# Fitting a helical minibinder to NADH-quinone oxidoreductase

A binder must cover greasy side chains without stranding the polar groups beside them. This site on NADH-quinone oxidoreductase from Coprothermobacter posed both demands, mixing isoleucines and aromatic rings with acidic side chains and exposed loop backbone.

Target sequence: MSLLPGVEQSKLQRYGLNGEGEREIVDVDVLKLLEFITDFKDVLRFITITAYPEEDRLFMQYHFSYGNWVCSLKLPVPEDKTVPSITPLLPAADWAEREIMDLFDIKFSNHPRPKRLIIPDDAKRGIYLDF

Starting binder, 86 residues: SKEEKEARKAVKKLRRKIFKKAKELYKLIVNLPDEKKKFFKYLIQQYTQRMLKLVKKYSGNLSYLKHIDKIVDRIFERIYMEIKQQ

The binder met the target through its second and third helices. Each trial mutated the best design so far, called the parent. No experiment supports the structures or binding outcomes here; all are computed predictions.

## Trial 1: K38Q and I75H

Following K38Q and I75H, predicted binding was greatly enhanced. On helix 3, I75 had only grazed target E99, whereas histidine packed against it. Binder R50 also gained a salt bridge to E99 while leaving target F104. Position 38, on helix 2, made no steady contact either way. The changes around E99 offered a plausible explanation, though neither mutation was isolated. Both were carried forward.

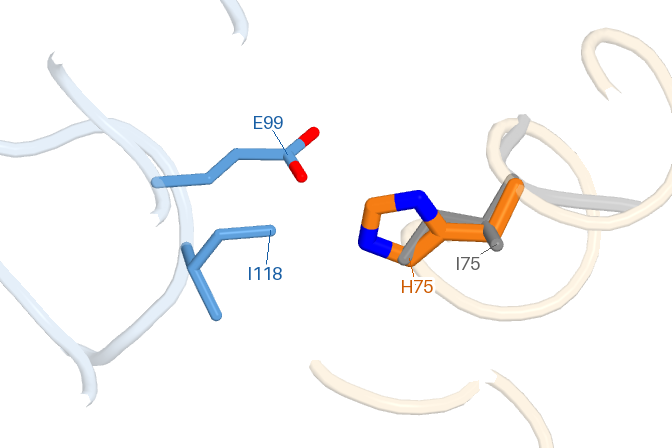
I75H near target E99 and I118, with the old binder laid onto the new pose (old side chain gray, new orange, target residues blue). Dashes in these pictures mark polar contacts in a single prediction; the text goes by what most predictions agree on, which may be fewer bonds.

## Trial 2: A10L and Y58H

With A10L and Y58H, predicted affinity declined from the parent's. Y58, on helix 2, had packed against target A123 and I127; the smaller histidine held no steady contact, and the pose shifted. Position 10, on helix 1, had no lasting contact with either side chain, making the lost packing the likelier cause.

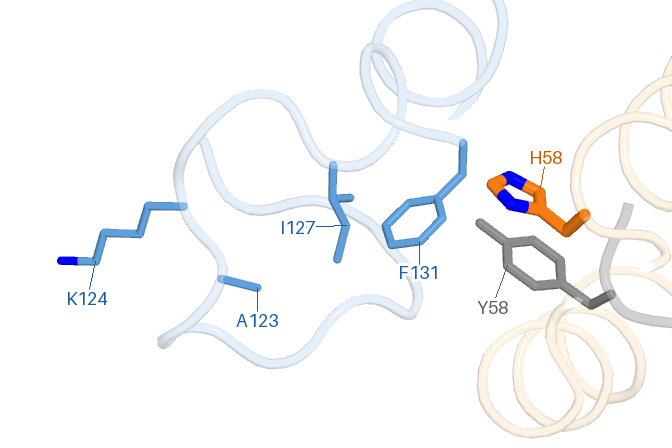
Y58H with target A123, K124, I127 and F131.

## Trial 3: Y47H and K70Y

Introducing Y47H and K70Y raised predicted affinity sharply. K70, on helix 3, had made no steady contact, but tyrosine lay against target I118, I119 and P120, a nonpolar stretch suited to a broad ring. On helix 2, position 47 traded a hydrogen bond to target T48 for glancing contact with E99 and Y128. The pose shifted, and binder D34 and E35 gained backbone hydrogen bonds to target N68. The pair, whose contributions were not separated, joined the parent.

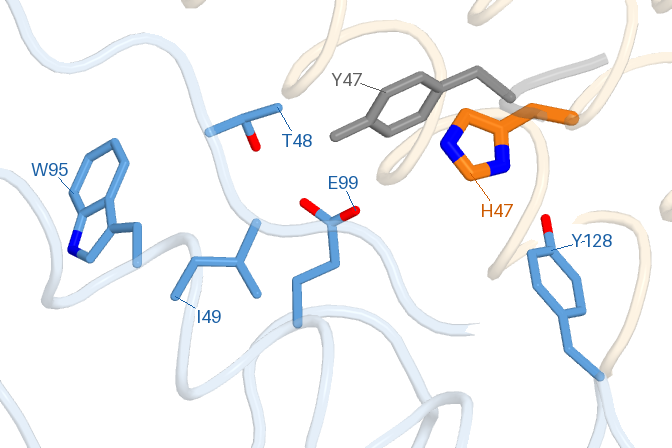
Y47H with target T48, I49, W95, E99 and Y128.

## Trial 4: M51L and Y58R

One would expect the M51L and Y58R variant to bind far more weakly than the parent. On helix 2, arginine replaced tyrosine's hydrogen bond to target D130 with a salt bridge, while position 51 still only brushed target Y128. Farther away, binder D34 and E35 lost their backbone bonds to target N68. An exposed salt bridge competes with water and may have offered little compensation.

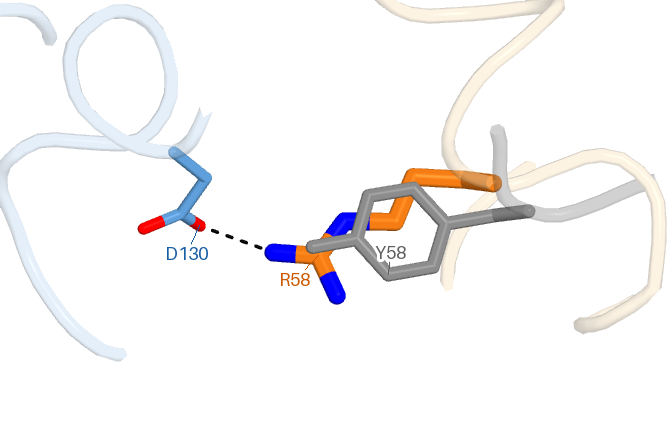
Y58R beside target D130.

## Trial 5: D34E and Y64R

D34E with Y64R severely impaired modeled binding. On helix 3, Y64's packing against target I127 gave way to an arginine salt bridge with D130. At the start of helix 2, E34 lacked aspartate's backbone bond to target N68, and the pose moved. Either mutation could have been responsible.

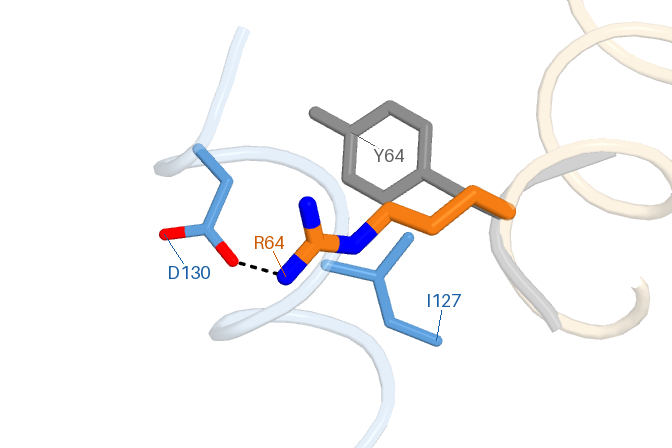
Y64R near target I127 and D130, with the old binder laid onto the new pose.

## Trial 6: L43K

The model suggested that L43K greatly loosened binding. L43, on helix 2, had hardly touched target T50, yet the lysine variant had no reliable pose. So slight a contact could not explain the loss; leucine may have supported the binder's own packing.

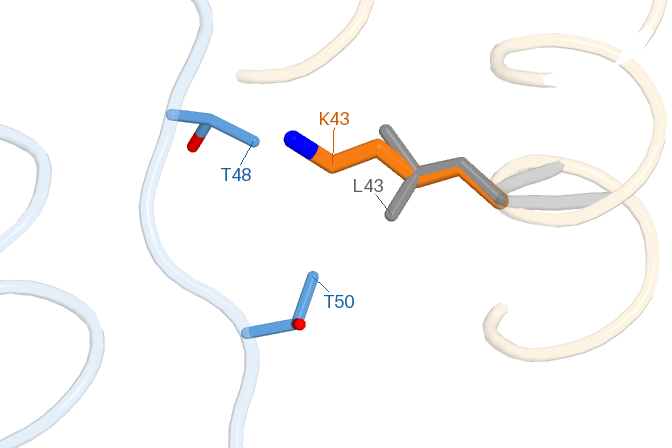
L43K near target T48 and T50, with the variant laid onto the earlier design's pose.

## Trial 7: P33Y

After P33Y, predicted binding was much reduced. Proline, in the loop before helix 2, had packed against target N68; tyrosine merely skimmed target E22. The pose shifted, and binder D34 and E35 lost their hold on N68. Proline's rigidity probably helped shape this turn.

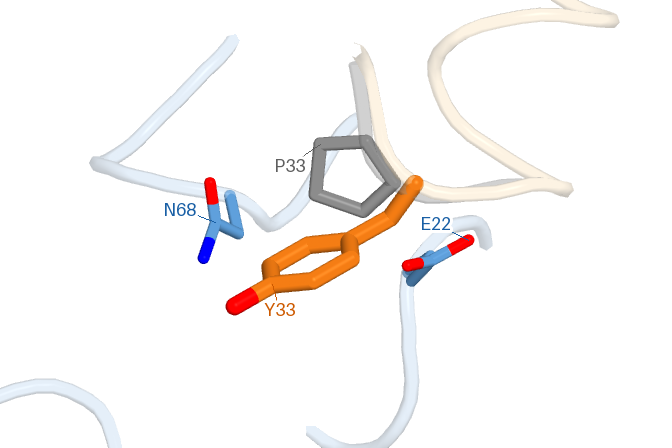
P33Y near target E22 and N68, with the old binder laid onto the new pose.

## Trial 8: L43A and Y70M

With L43A and Y70M, computed affinity fell far below the parent's. No dependable pose emerged. The pair removed both the leucine near target T50 and the ring covering target I118, I119 and P120, so the blame could not be divided.

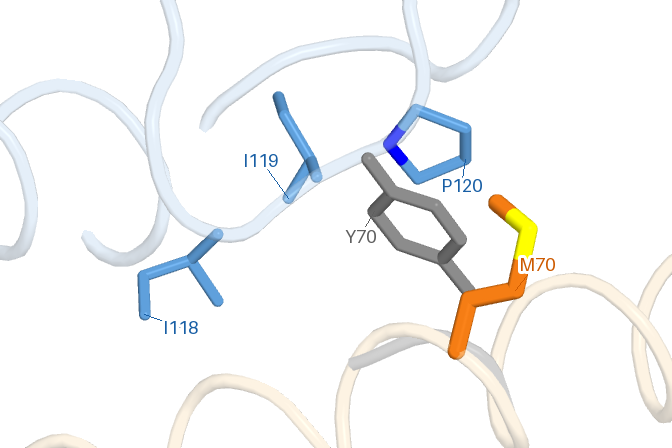
Y70M near target I118, I119 and P120, with the variant laid onto the earlier design's pose.

## Trial 9: D34P

Introducing D34P left predicted affinity about the same. Proline, which has no backbone NH, lost the hydrogen bond to target N68 and barely reached that residue. That bond alone therefore seemed dispensable, and proline often fits the start of a helix. The parent was retained.

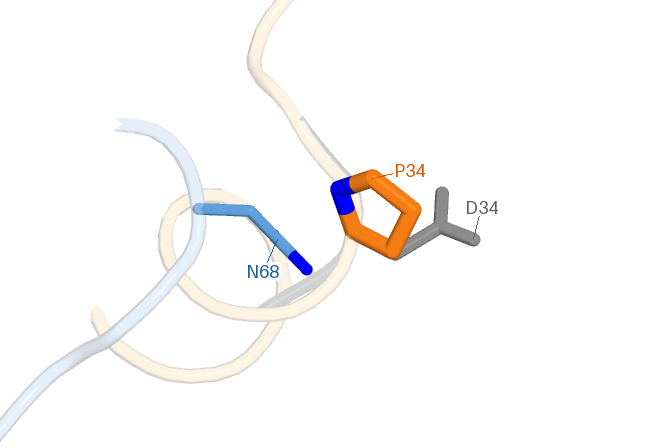
D34P beside target N68.

## Trial 10: A10L

The A10L variant would be expected to bind about as tightly as the parent. Neither side chain engaged the target from helix 1. This pointed toward Y58H in trial 2, although the parent had since changed.

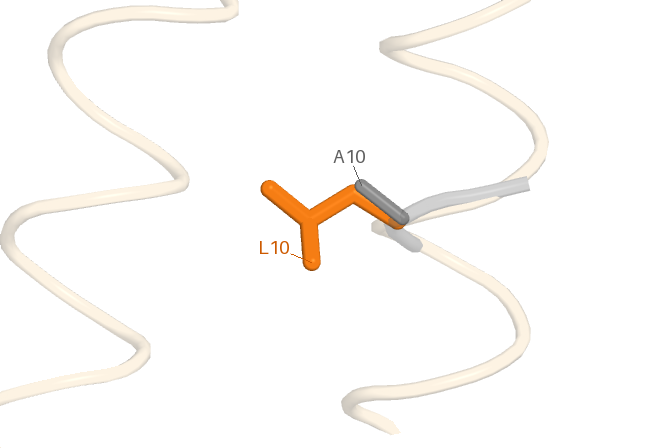
A10L, with no target residue close enough to be drawn.

## Trial 11: H75V

H75V improved predicted binding. Histidine had hydrogen-bonded to target E99 and Y128 and packed against L103, I118 and Y128; valine touched all four only lightly. However, binder H47 now packed against Y128 and hydrogen-bonded to it. The smaller side chain may have relieved crowding and let H47 settle. This variant became the parent.

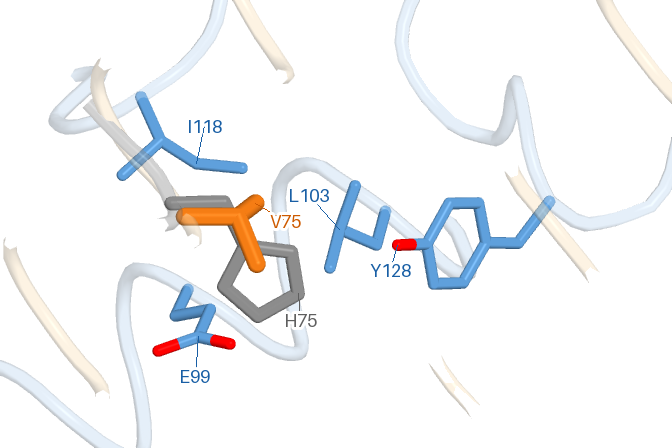
H75V with target E99, L103, I118 and Y128.

## Trial 12: E35G

The modeled complex suggested that E35G did little to binding. Glycine gave up packing against target E22 and N68 and a hydrogen bond to the R23 backbone, but kept its own backbone bond to N68. The glutamate side chain apparently contributed little overall. The parent stayed.

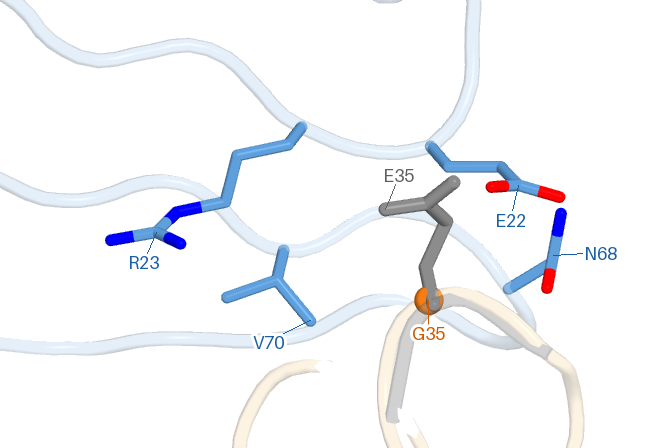
E35G with target E22, R23, N68 and V70.

## Trial 13: K27E and R50N

Following K27E and R50N, predicted binding was essentially unaltered. On helix 2, asparagine kept R50's packing against target Y128 and F131 but lost F104 and a hydrogen bond to the A51 backbone, suggesting that arginine's reach was optional. Position 27, on helix 1, still had no steady contact. Neither mutation was kept.

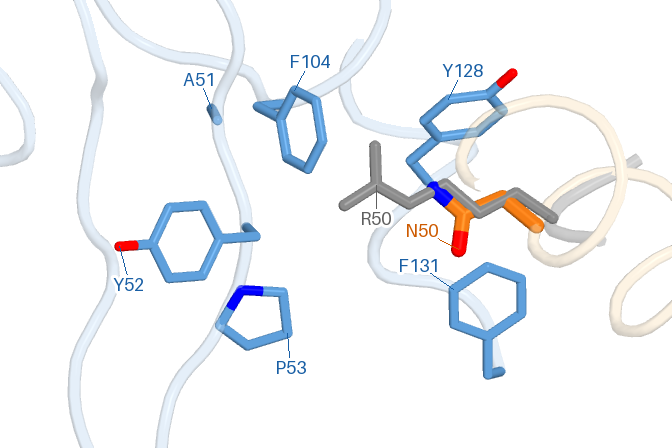
R50N with target A51, Y52, P53, F104, Y128 and F131.

## Trial 14: F39V and Q46I

With F39V and Q46I, both on helix 2, predicted affinity declined. F39 had spanned target R23, I47, T48 and H63, whereas valine reached only I47 and H63. Binder D34 and E35 also lost their backbone bonds to target N68. Position 46 made no steady contact before or after, so losing the ring was the likelier cause.

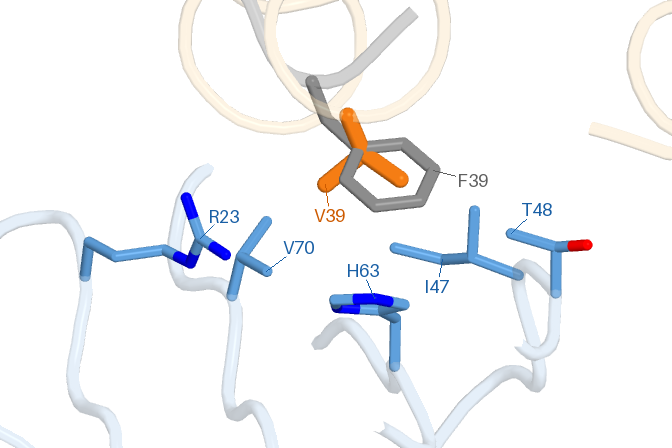
F39V with target R23, I47, T48, H63 and V70.

## Trial 15: K36E and F39Y

Introducing K36E and F39Y lowered predicted affinity steeply. On helix 2, K36 had sat near the like-charged target R45, so glutamate might have complemented it, but no credible pose formed. Tyrosine's hydroxyl may have fitted poorly where F39 met the target's strands, though the charge reversal could equally have done the damage.

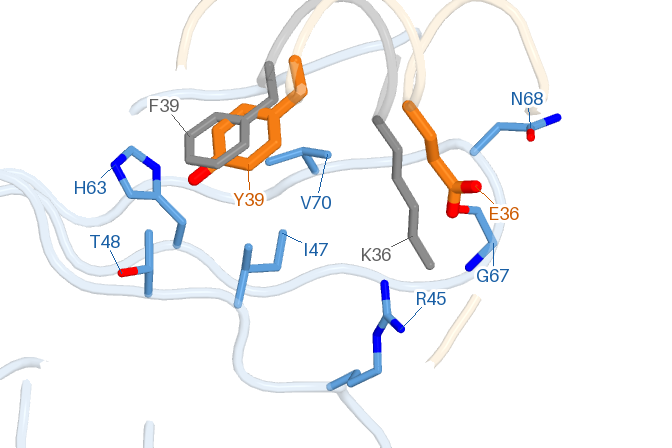
F39Y and K36E with target R45, I47, T48, H63, G67, N68 and V70.

## Trial 16: L43K

One would expect L43K to bind far more weakly than the current parent. Leucine had only brushed target T48 and T50; this time lysine hydrogen-bonded to T48 and formed a salt bridge with E99. Meanwhile, binder P33 and D34 lost contact with target N68. The new polar contacts may not have repaid the cost of removing leucine and stripping water from a charge.

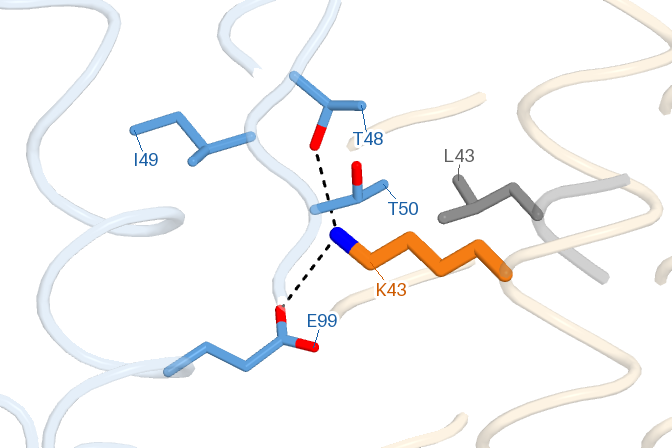
L43K with target T48, I49, T50 and E99.

## Trial 17: Y58H and I68M

Y58H with I68M hardly moved predicted binding. Histidine lost tyrosine's packing against target D130 but kept the hydrogen bond, whereas in trial 2 it had held no steady contact. On helix 3, methionine packed against target I127, which I68 had only grazed. Either the retained bond or the added packing may have cushioned the change. The parent remained.

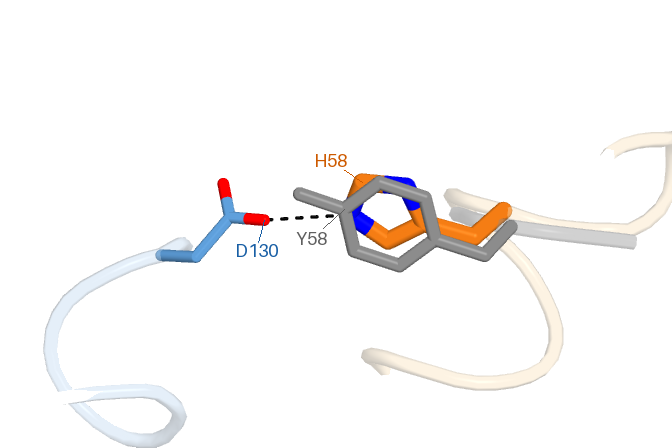
Y58H beside target D130.

## Trial 18: K36I

The model suggested that K36I left binding much as it was. Isoleucine removed the positive charge near target R45 but only skimmed S65, G67, N68, W69 and V70, and binder E35 lost its bond to the target R23 backbone. Any repulsion relieved was probably small or offset. The mutation was not kept.

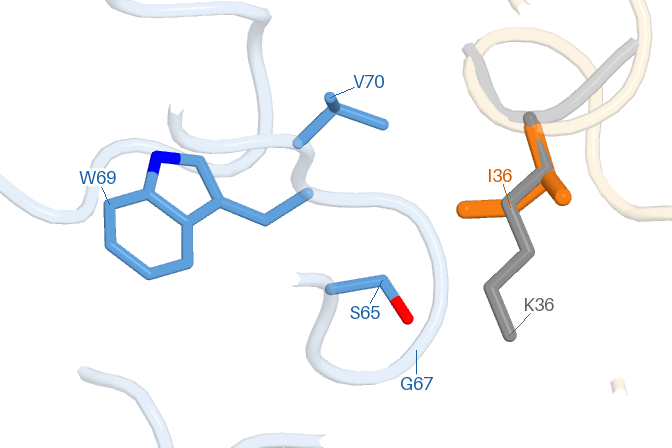
K36I with target S65, G67, W69 and V70.

## The resulting design

The best design came from trial 11 and carried K38Q, Y47H, K70Y and I75V. Its modeled interface was confident, and its predicted binding far exceeded the starting binder's.

Final sequence: SKEEKEARKAVKKLRRKIFKKAKELYKLIVNLPDEKKQFFKYLIQQHTQRMLKLVKKYSGNLSYLKHIDYIVDRVFERIYMEIKQQ

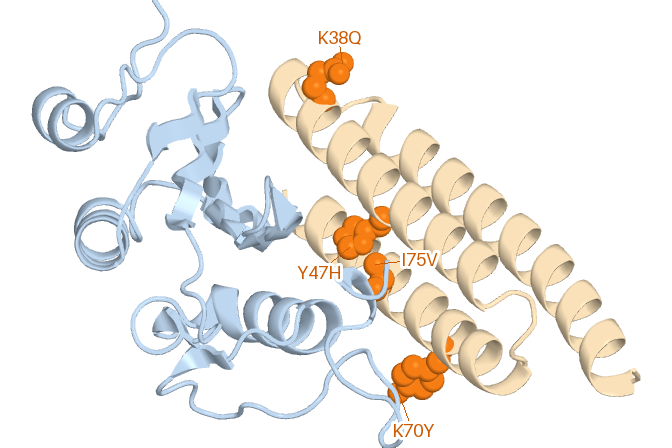
The whole final complex, with the target pale blue, the binder pale orange and side chains that differ from the start as orange spheres.

## What this target wants

The predictions favored broad packing across the target's nonpolar surfaces. Binder Y70 and I71 covered target I118 and I119, binder L54 and Y64 met target I127, and binder F39 lay against the strands around target I47 and H63. Rings appeared to suit positions 39, 64 and 70, although these were only changed in pairs. Near target Y128, the favored arrangement was histidine at binder position 47 with a small nonpolar valine at 75. Y58's hydrogen bond to target D130 completed that edge.

The models also favored keeping proline at binder position 33 and leucine at 43, despite leucine's sparse contacts. Binder positions 10, 34, 35, 36 and 50 each tolerated a substitution without predicted gain. The move to avoid was trading a nonpolar or aromatic side chain for a salt bridge: every variant that did so, at binder position 43, 58 or 64, was predicted to bind far more weakly.